A phenylalanine, set in a loop between a strand and a helix, is the landmark of this site, with hydrophobic and charged side chains around it. It belongs to the target, a LytTR family transcriptional regulator from Bacteroidota, or possibly one domain of it.

Target sequence: MKVFEDDILYIESLKDYVRIHTSKRIFVTKFQIGEIEKILTQEDFIRIHKSYIVNSNMITSYNAQEIEIDDISLPLGRSYKIIVERKLKG

The starting design is a 64-residue helical minibinder with no reliably predicted position on the target.

Starting sequence: MSEEKEQERRDFYILVNFFIRIFKEFKKEGYSDEEIKAKIKEMVLGNDEIMEKAVNEVFKIMLQ

Folding the sequences together gives this model.
């Protein structure tokens, strides 16, 4: 069942906790973004920045500097550009 | 009427699936069930009733 990925837009790291941004609300949990990355990158989630993981199914546009989800622009980190470009093209 | 109840069920379901993935990843890293339970409990911020219910449901599912 994959309905639930449709509701998560992106995950934001705030040091000792993360904000899980969904279409309706934000959930906050005490967790490290690097551990979440391991869990979610076997799905359609892509780490685009030291502070952001995005749901690739929700990306509306992207360029060399930013990933957009509807009206939300998130920075594409310098060290993530090659990996993200490969995931988005492939 | 029941719109708030539907949203709570949707929120619960999102959190259950999220924490199931976390539980499975900790299992792959070699943590025991009791260690995973403690780690996930630490992730729940105080006063988040829906998250607490979701985490308890995950333990019910994964430890059975």
């Amino acid at each position: 069942m994959k309905v639930f990925e449709d509701d998560i837009l992106y995950i934001e790291s705030l040091k000792d906790y993360v904000r899980i941004h969904t279409s309706k609300r934000i959930f906050v949990t005490k967790f490290q973004i690097g551990e979440i990355e391991k869990i979610l990158t076997q799905e359609d989630f892509i780490r685009i920045h030291k502070s952001y993981i995005v749901n690739s199914n929700m990306i509306t546009s992207y360029n060399a500097q930013e990933i957009e989800i509807d009206d939300i622009s998130l920075p594409l980190g310098r060290s993530y550009k090659i990996i993200v470009e490969r995931k988005l093209k492939g | 009427m029941s719109e708030e109840k539907e949203q709570e069920r949707r929120d619960f379901y999102i959190l259950v699936n999220f924490f199931i993935r976390i539980f499975k990843e900790f299992k792959k890293e070699g943590y025991s069930d009791e260690e995973i339970k403690a780690k996930i409990k630490e992730m729940v911020l105080g006063n988040d009733e829906i998250m607490e219910k979701a985490v308890n449901e995950v333990f019910k599912i994964m430890l059975q």

Every structure and outcome here is computed, so each is an informed guess and none is a measurement. Each variant is built on the best design so far, called the incumbent.

## Variant 1: N17K

Predicted binding after N17K is better than that of the starting design. The binder now takes up a defined position, with Lys17 of its first helix grazing target Asp7. Charge attraction may help, though so light a contact hardly explains the whole change. This variant becomes the incumbent.

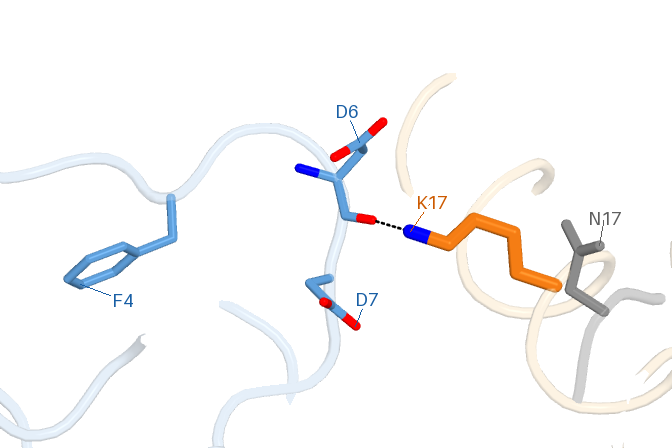
N17K near target Phe4, Asp6 and Asp7, with the old side chain gray, the new one orange and target residues blue. Here and below, any dashes link polar atoms that lie close in one sampled model; the text counts only contacts that most of the models share.

## Variant 2: K17L+F18V

Under K17L+F18V, the modelled interface becomes much weaker. In the incumbent, binder Lys17 brushes target Asp7, and binder Phe18 nestles among target Ile8, Ile20, Ile36 and Leu40. The variant no longer docks convincingly. Valine may be too short for that hydrophobic patch, but a charge disappears too, so the causes cannot be separated. Neither substitution is kept.

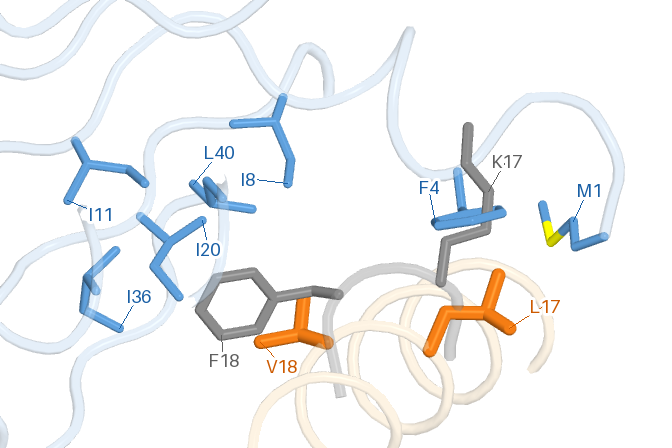
K17L+F18V with target residues including Phe4, Ile8, Ile20, Ile36 and Leu40.

## Variant 3: R21K+M43E

The binder bearing R21K+M43E is predicted to fall far short of the incumbent. Binder Arg21 had skimmed target Ile39, Leu40 and Phe45. Met43, on the binder's second helix, had rested against target Lys30 and Phe31, its backbone hydrogen-bonded to Thr29 and Lys30. No dependable placement survives, and the pair is dropped. A carboxylate beside an aromatic ring could be costly, though either substitution may be responsible.

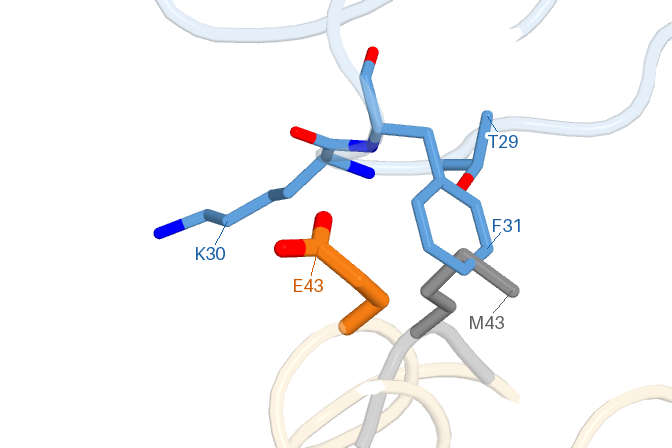
M43E beside target Thr29, Lys30 and Phe31.

## Variant 4: M43A

The takeaway for M43A is that predicted binding improves. Alanine loses the hydrogen bond to target Thr29 but retains the backbone bond with Lys30 and the packing against Lys30 and Phe31. Binder Phe19 also comes to lie against target Phe31. Methionine's length seems unnecessary where the main chains meet so closely. Ala43 is carried forward.

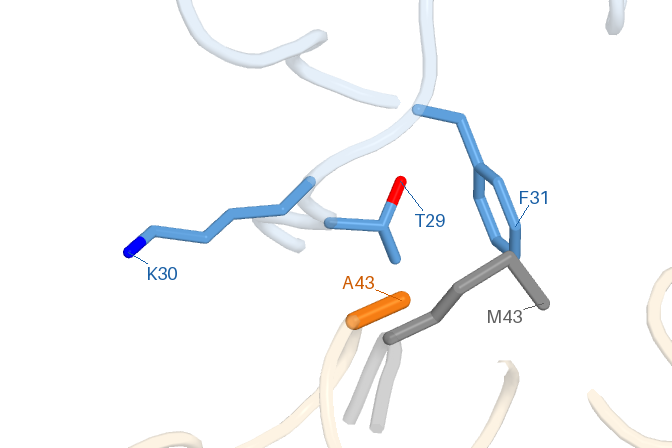
M43A beside target Thr29, Lys30 and Phe31.

## Variant 5: Q7E

Computed binding after Q7E is on par with the incumbent's. Glutamate leans on target Lys24 as glutamine does, without forming a salt bridge, and binder Asp48 gains contact with target Phe27. Bringing opposite charges together does not guarantee a benefit. Gln7 stays.

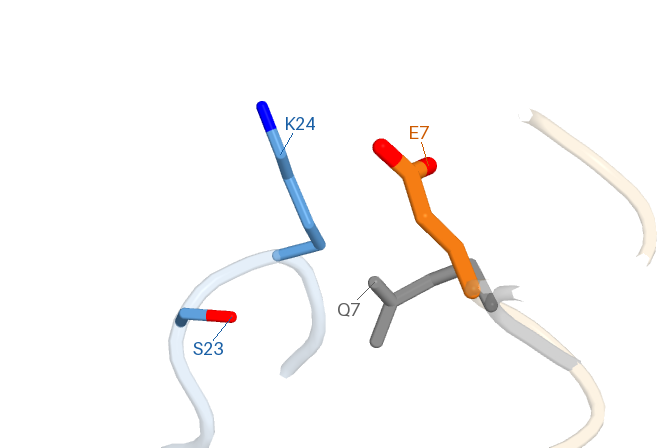
Q7E near target Ser23 and Lys24.

## Variant 6: I22K

Under I22K, the interface is expected to become far weaker. Binder Ile22, on the first helix, fits against target Phe31 and Ile39, whereas with lysine the binder finds no trustworthy position. The likely reason is the cost of taking a charge out of water and placing it between nonpolar side chains. Ile22 is retained.

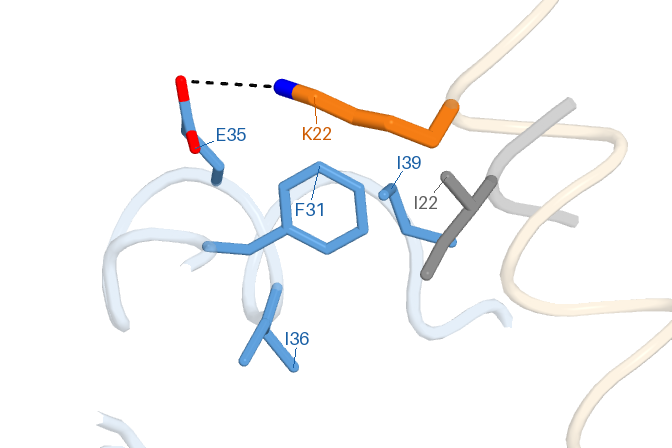
I22K with target Phe31, Glu35, Ile36 and Ile39.

## Variant 7: E25Y+F26Y

The binder bearing E25Y+F26Y outperforms the incumbent in the prediction. Late in the binder's first helix, Tyr25 lies against target Lys38 and Ile39, as glutamate did. Binder Tyr26 exchanges phenylalanine's contact with target Phe31 for a hydrogen bond to Glu35, while binder Asn47 loses its bond to the backbone of target Val28. Broader packing at 25 and the added hydroxyl at 26 are both plausible contributors. Both tyrosines are kept.

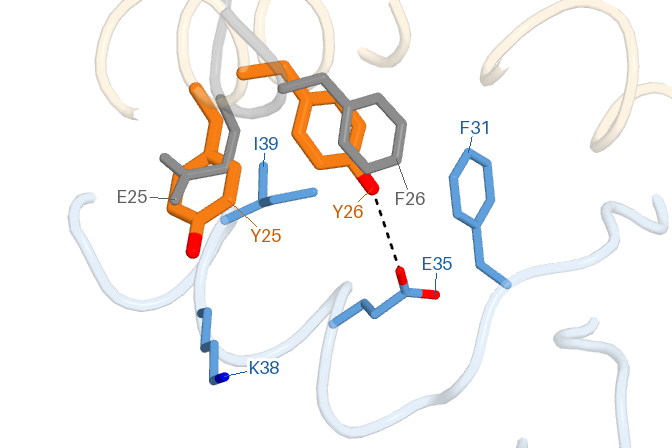
E25Y+F26Y with target Phe31, Glu35, Lys38 and Ile39.

## Variant 8: E3M+I14Q

For E3M+I14Q, the upshot is that modelled binding deteriorates sharply. Binder position 3 gives up a faint contact with target Lys24. Binder Ile14 had touched target Asp6, Asp7, Ile8 and Thr22, but glutamine reaches only Asp6. The salt bridge that binder Lys17 by now makes with target Asp7 also goes. Lost nonpolar packing at 14 is a reasonable suspect, although it is not isolated here. The incumbent stands.

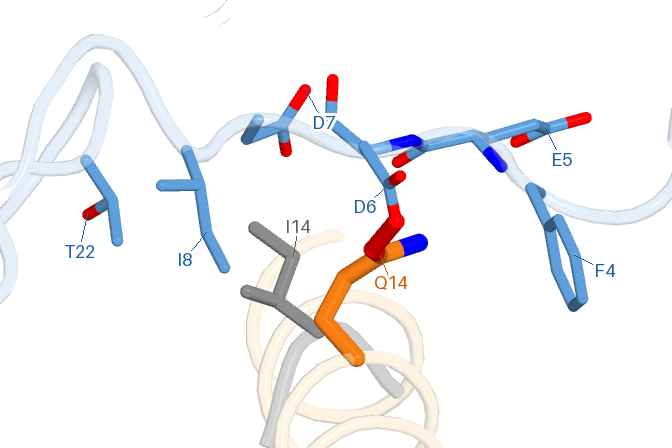
I14Q with target residues including Asp6, Asp7, Ile8 and Thr22.

## Variant 9: R10E

Predicted binding after R10E is worse than the incumbent's. Arg10, on the binder's first helix, lies against target Asp6 and forms a salt bridge with it. Glutamate instead pairs with target Lys24 and touches Phe4, while binder Ala43 loses its packing on target Lys30. The new pairing apparently cannot replace the old, perhaps because it leaves an acid near the target's aspartates. Arg10 stays.

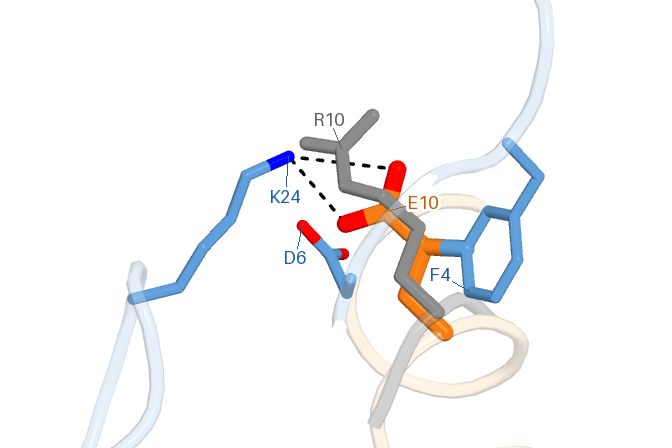
R10E with target Phe4, Asp6 and Lys24.

## Variant 10: K41R

Under K41R, the computed interface becomes neither stronger nor weaker. Neither side chain makes lasting contact with the target from this spot on the binder's second helix, and the charge is conserved. Binder Asn47 regains its bond to the backbone of target Val28 without evident benefit. The substitution is set aside.

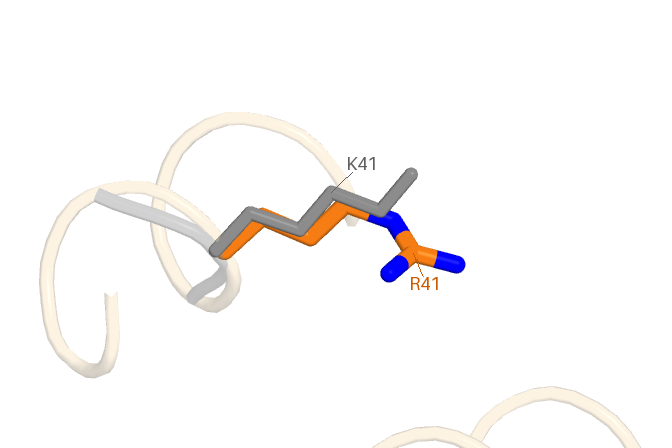
K41R, with no target residue close enough to be drawn.

## Variant 11: K17L

The binder bearing K17L is predicted to underperform the incumbent. The salt bridge to target Asp7 gives way to a glancing contact with Phe4. Binder Arg21 picks up a salt bridge with target Asp6, while binder Ile14 loses touch with that residue. The lysine's charge appears useful, and it remains. This setback is milder than that of K17L+F18V, which hints that Phe18 matters too, though the incumbent has since changed.

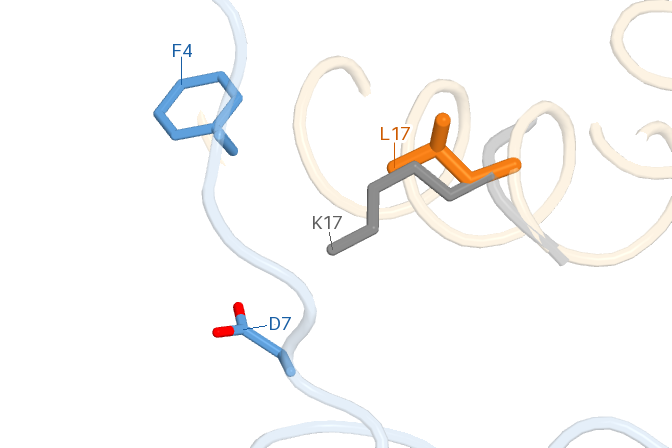
K17L near target Phe4 and Asp7.

## Variant 12: F19L+L45I

The takeaway for F19L+L45I is that predicted binding holds steady. Binder Leu19 settles on target Phe31, where phenylalanine only grazed it and Thr29, but binder loop residue 45 lets go of target Tyr17. Binder Phe18 adds packing with target Phe31 and Leu40, as does binder Tyr26 with target Glu35, while binder Met51 leaves target Thr29. Gains and losses may cancel, and neither substitution is adopted.

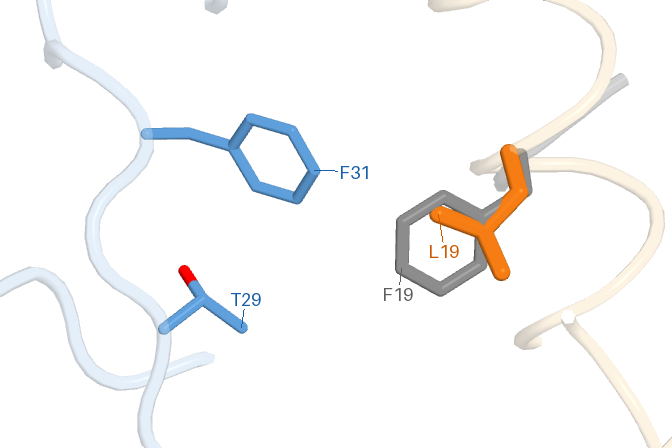
F19L beside target Thr29 and Phe31.

## Variant 13: A43N

Modelled binding after A43N matches the incumbent's. Asparagine preserves the backbone bond with target Lys30 and the packing on Lys30 and Phe31, and adds a hydrogen bond to the Phe31 backbone. That bond may only repay the cost of stripping water from the amide. Ala43 remains.

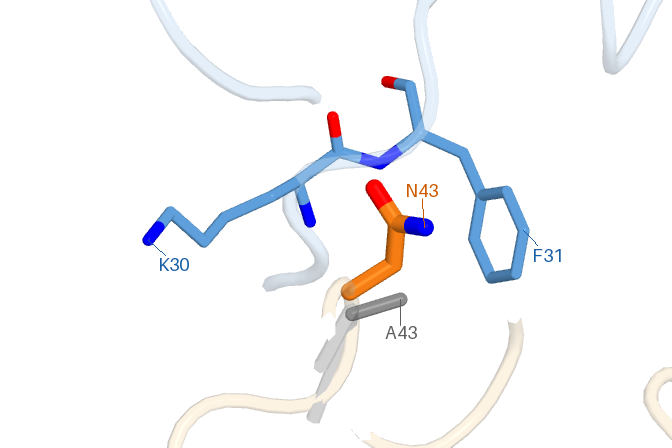
A43N beside target Lys30 and Phe31.

## Variant 14: Q7R

Under Q7R, the interface is expected to stay about as strong. Arginine rests on target Lys24, as glutamine and glutamate do, and binder Arg21 gains a salt bridge with target Asp7. With neutral, negative and positive residues faring alike, binder position 7 seems indifferent to charge. The incumbent is unchanged.

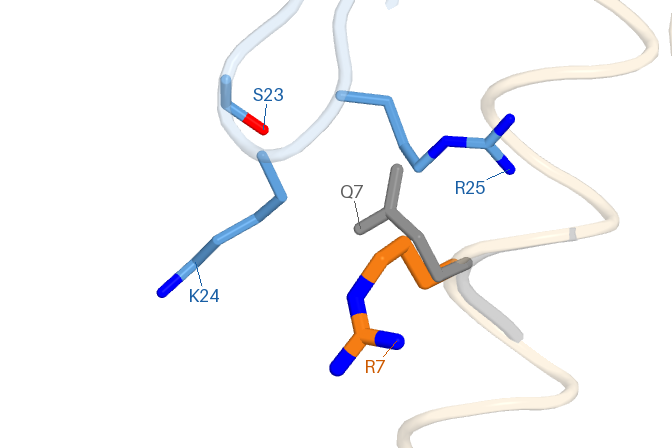
Q7R near target Ser23, Lys24 and Arg25.

## Variant 15: I14H

The binder bearing I14H trails the incumbent by a wide margin in the prediction. Histidine abandons isoleucine's seat on target Asp6, Asp7, Ile8 and Thr22 for Lys2, Val3 and Phe4, bonding to the Lys2 backbone. The binder shifts, bringing its Leu15 and Phe18 to target Phe4 and its Arg21 to target Glu5. Binder Asp11, Lys17 and Phe18 lose their respective contacts with target Phe27, Asp7 and Ile8. A polar ring probably fits poorly where the branched hydrocarbon sat. Ile14 is retained.

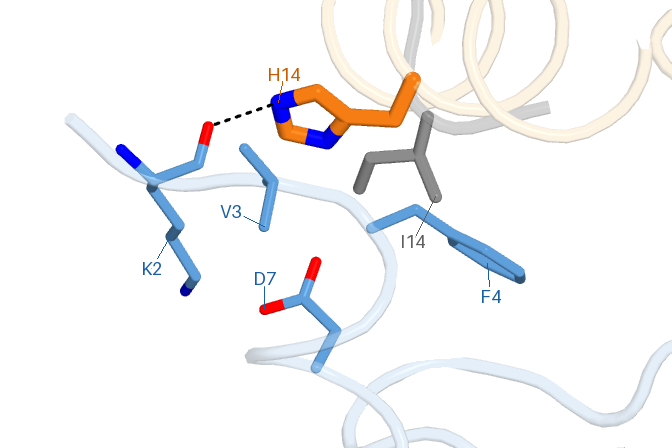
I14H, with the old binder laid onto the new pose, near target Lys2, Val3, Phe4 and Asp7.

## Variant 16: E42D+D48E

For E42D+D48E, the upshot is that computed binding improves. Binder position 42 sheds a marginal contact with target Lys30. In the binder's loop, Glu48 keeps the salt bridge with target Arg25 and also reaches Phe27, plausibly thanks to its extra methylene. Binder Arg21 pairs with target Asp7, and binder Asn47 bonds to the backbone of target Val28. Binder Ala43 trades packing on target Lys30 for a backbone bond to Thr29. The credit belongs to the pair, and both are carried forward.

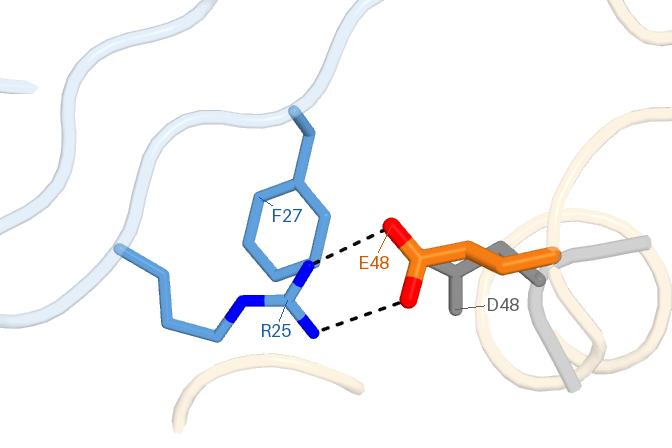
D48E beside target Arg25 and Phe27.

## Variant 17: A43G+M51A

Predicted binding after A43G+M51A is far worse than the incumbent's. Binder Gly43 holds the backbone bond with target Lys30 but loses Thr29 and Phe31. On the binder's third helix, Ala51 no longer reaches target Phe27 and Thr29, which methionine covered. Binder Asp11 gains packing and a salt bridge with target Arg25. Both substitutions remove nonpolar surface, and glycine can also loosen a helix, so either could account for the loss. Both are dropped.

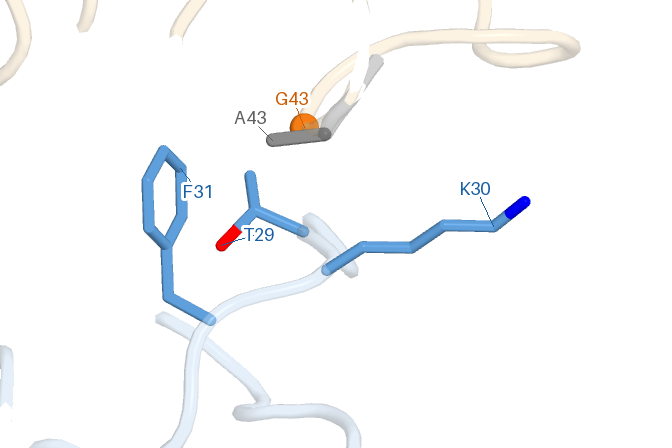
A43G beside target Thr29, Lys30 and Phe31.

## Variant 18: Q7E+V16K

Under Q7E+V16K, the modelled interface neither strengthens nor weakens. Binder Glu7 this time adds a salt bridge to its contact with target Lys24, while binder position 16 has no stable partner as valine or lysine. Binder Tyr13 and Lys17 gain contacts with target Asp6, and binder Ile14 with target Ile8. The contacts do not explain why these additions bring no benefit. The incumbent stands.

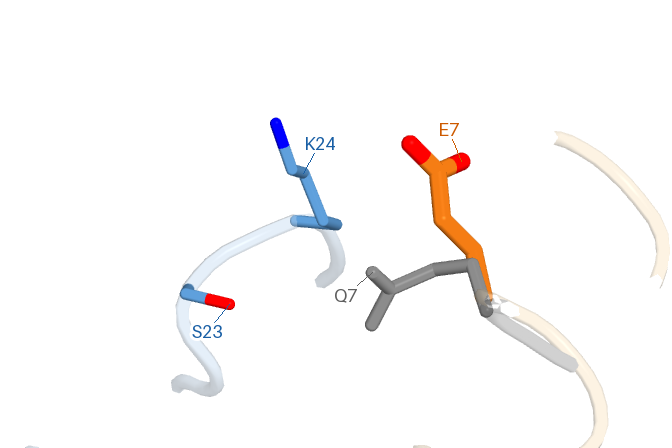
Q7E near target Ser23 and Lys24.

## What this target wants

The best design overall is variant 16, which carries N17K+E25Y+F26Y+E42D+M43A+D48E. It is predicted to bind far better than the start, with a confidently modelled interface.

Final sequence: MSEEKEQERRDFYILVKFFIRIFKYYKKEGYSDEEIKAKIKDAVLGNEEIMEKAVNEVFKIMLQ

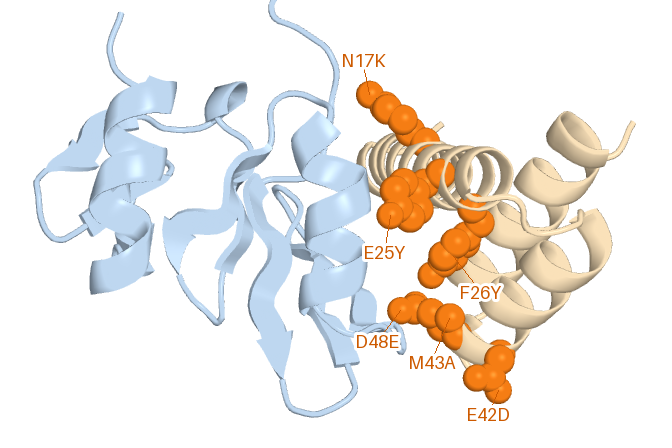
The final complex, with the target pale blue, the binder pale orange and side chains that differ from the start as orange spheres.

The predictions favor a hydrophobic stripe along the binder's first helix: Ile14 against target Asp6, Asp7 and Thr22; bulky Phe18 against target Ile8, Ile20 and Ile36; and Ile22 against target Phe31 and Ile39. Beside it, they favor positive charges at binder positions 10 and 17, near the target's aspartates, while binder Arg21 pairs with target Asp7 and Glu43. Tyrosines at binder positions 25 and 26, taken together, suit the target helix bearing Glu35, Lys38 and Ile39.

Along the target's stretch from Arg25 to Phe31, the favored binder has alanine or asparagine at 43, close enough for backbone bonding, an acid with glutamate's reach at 48, and a long nonpolar side chain at 51. The last two preferences rest on paired substitutions.

The predictions argue against polar residues at binder position 14, lysine at 22, an acid at 10 and loss of the charge at 17. Less directly, they also disfavor shrinking 18 or 51 and placing glycine or glutamate at 43.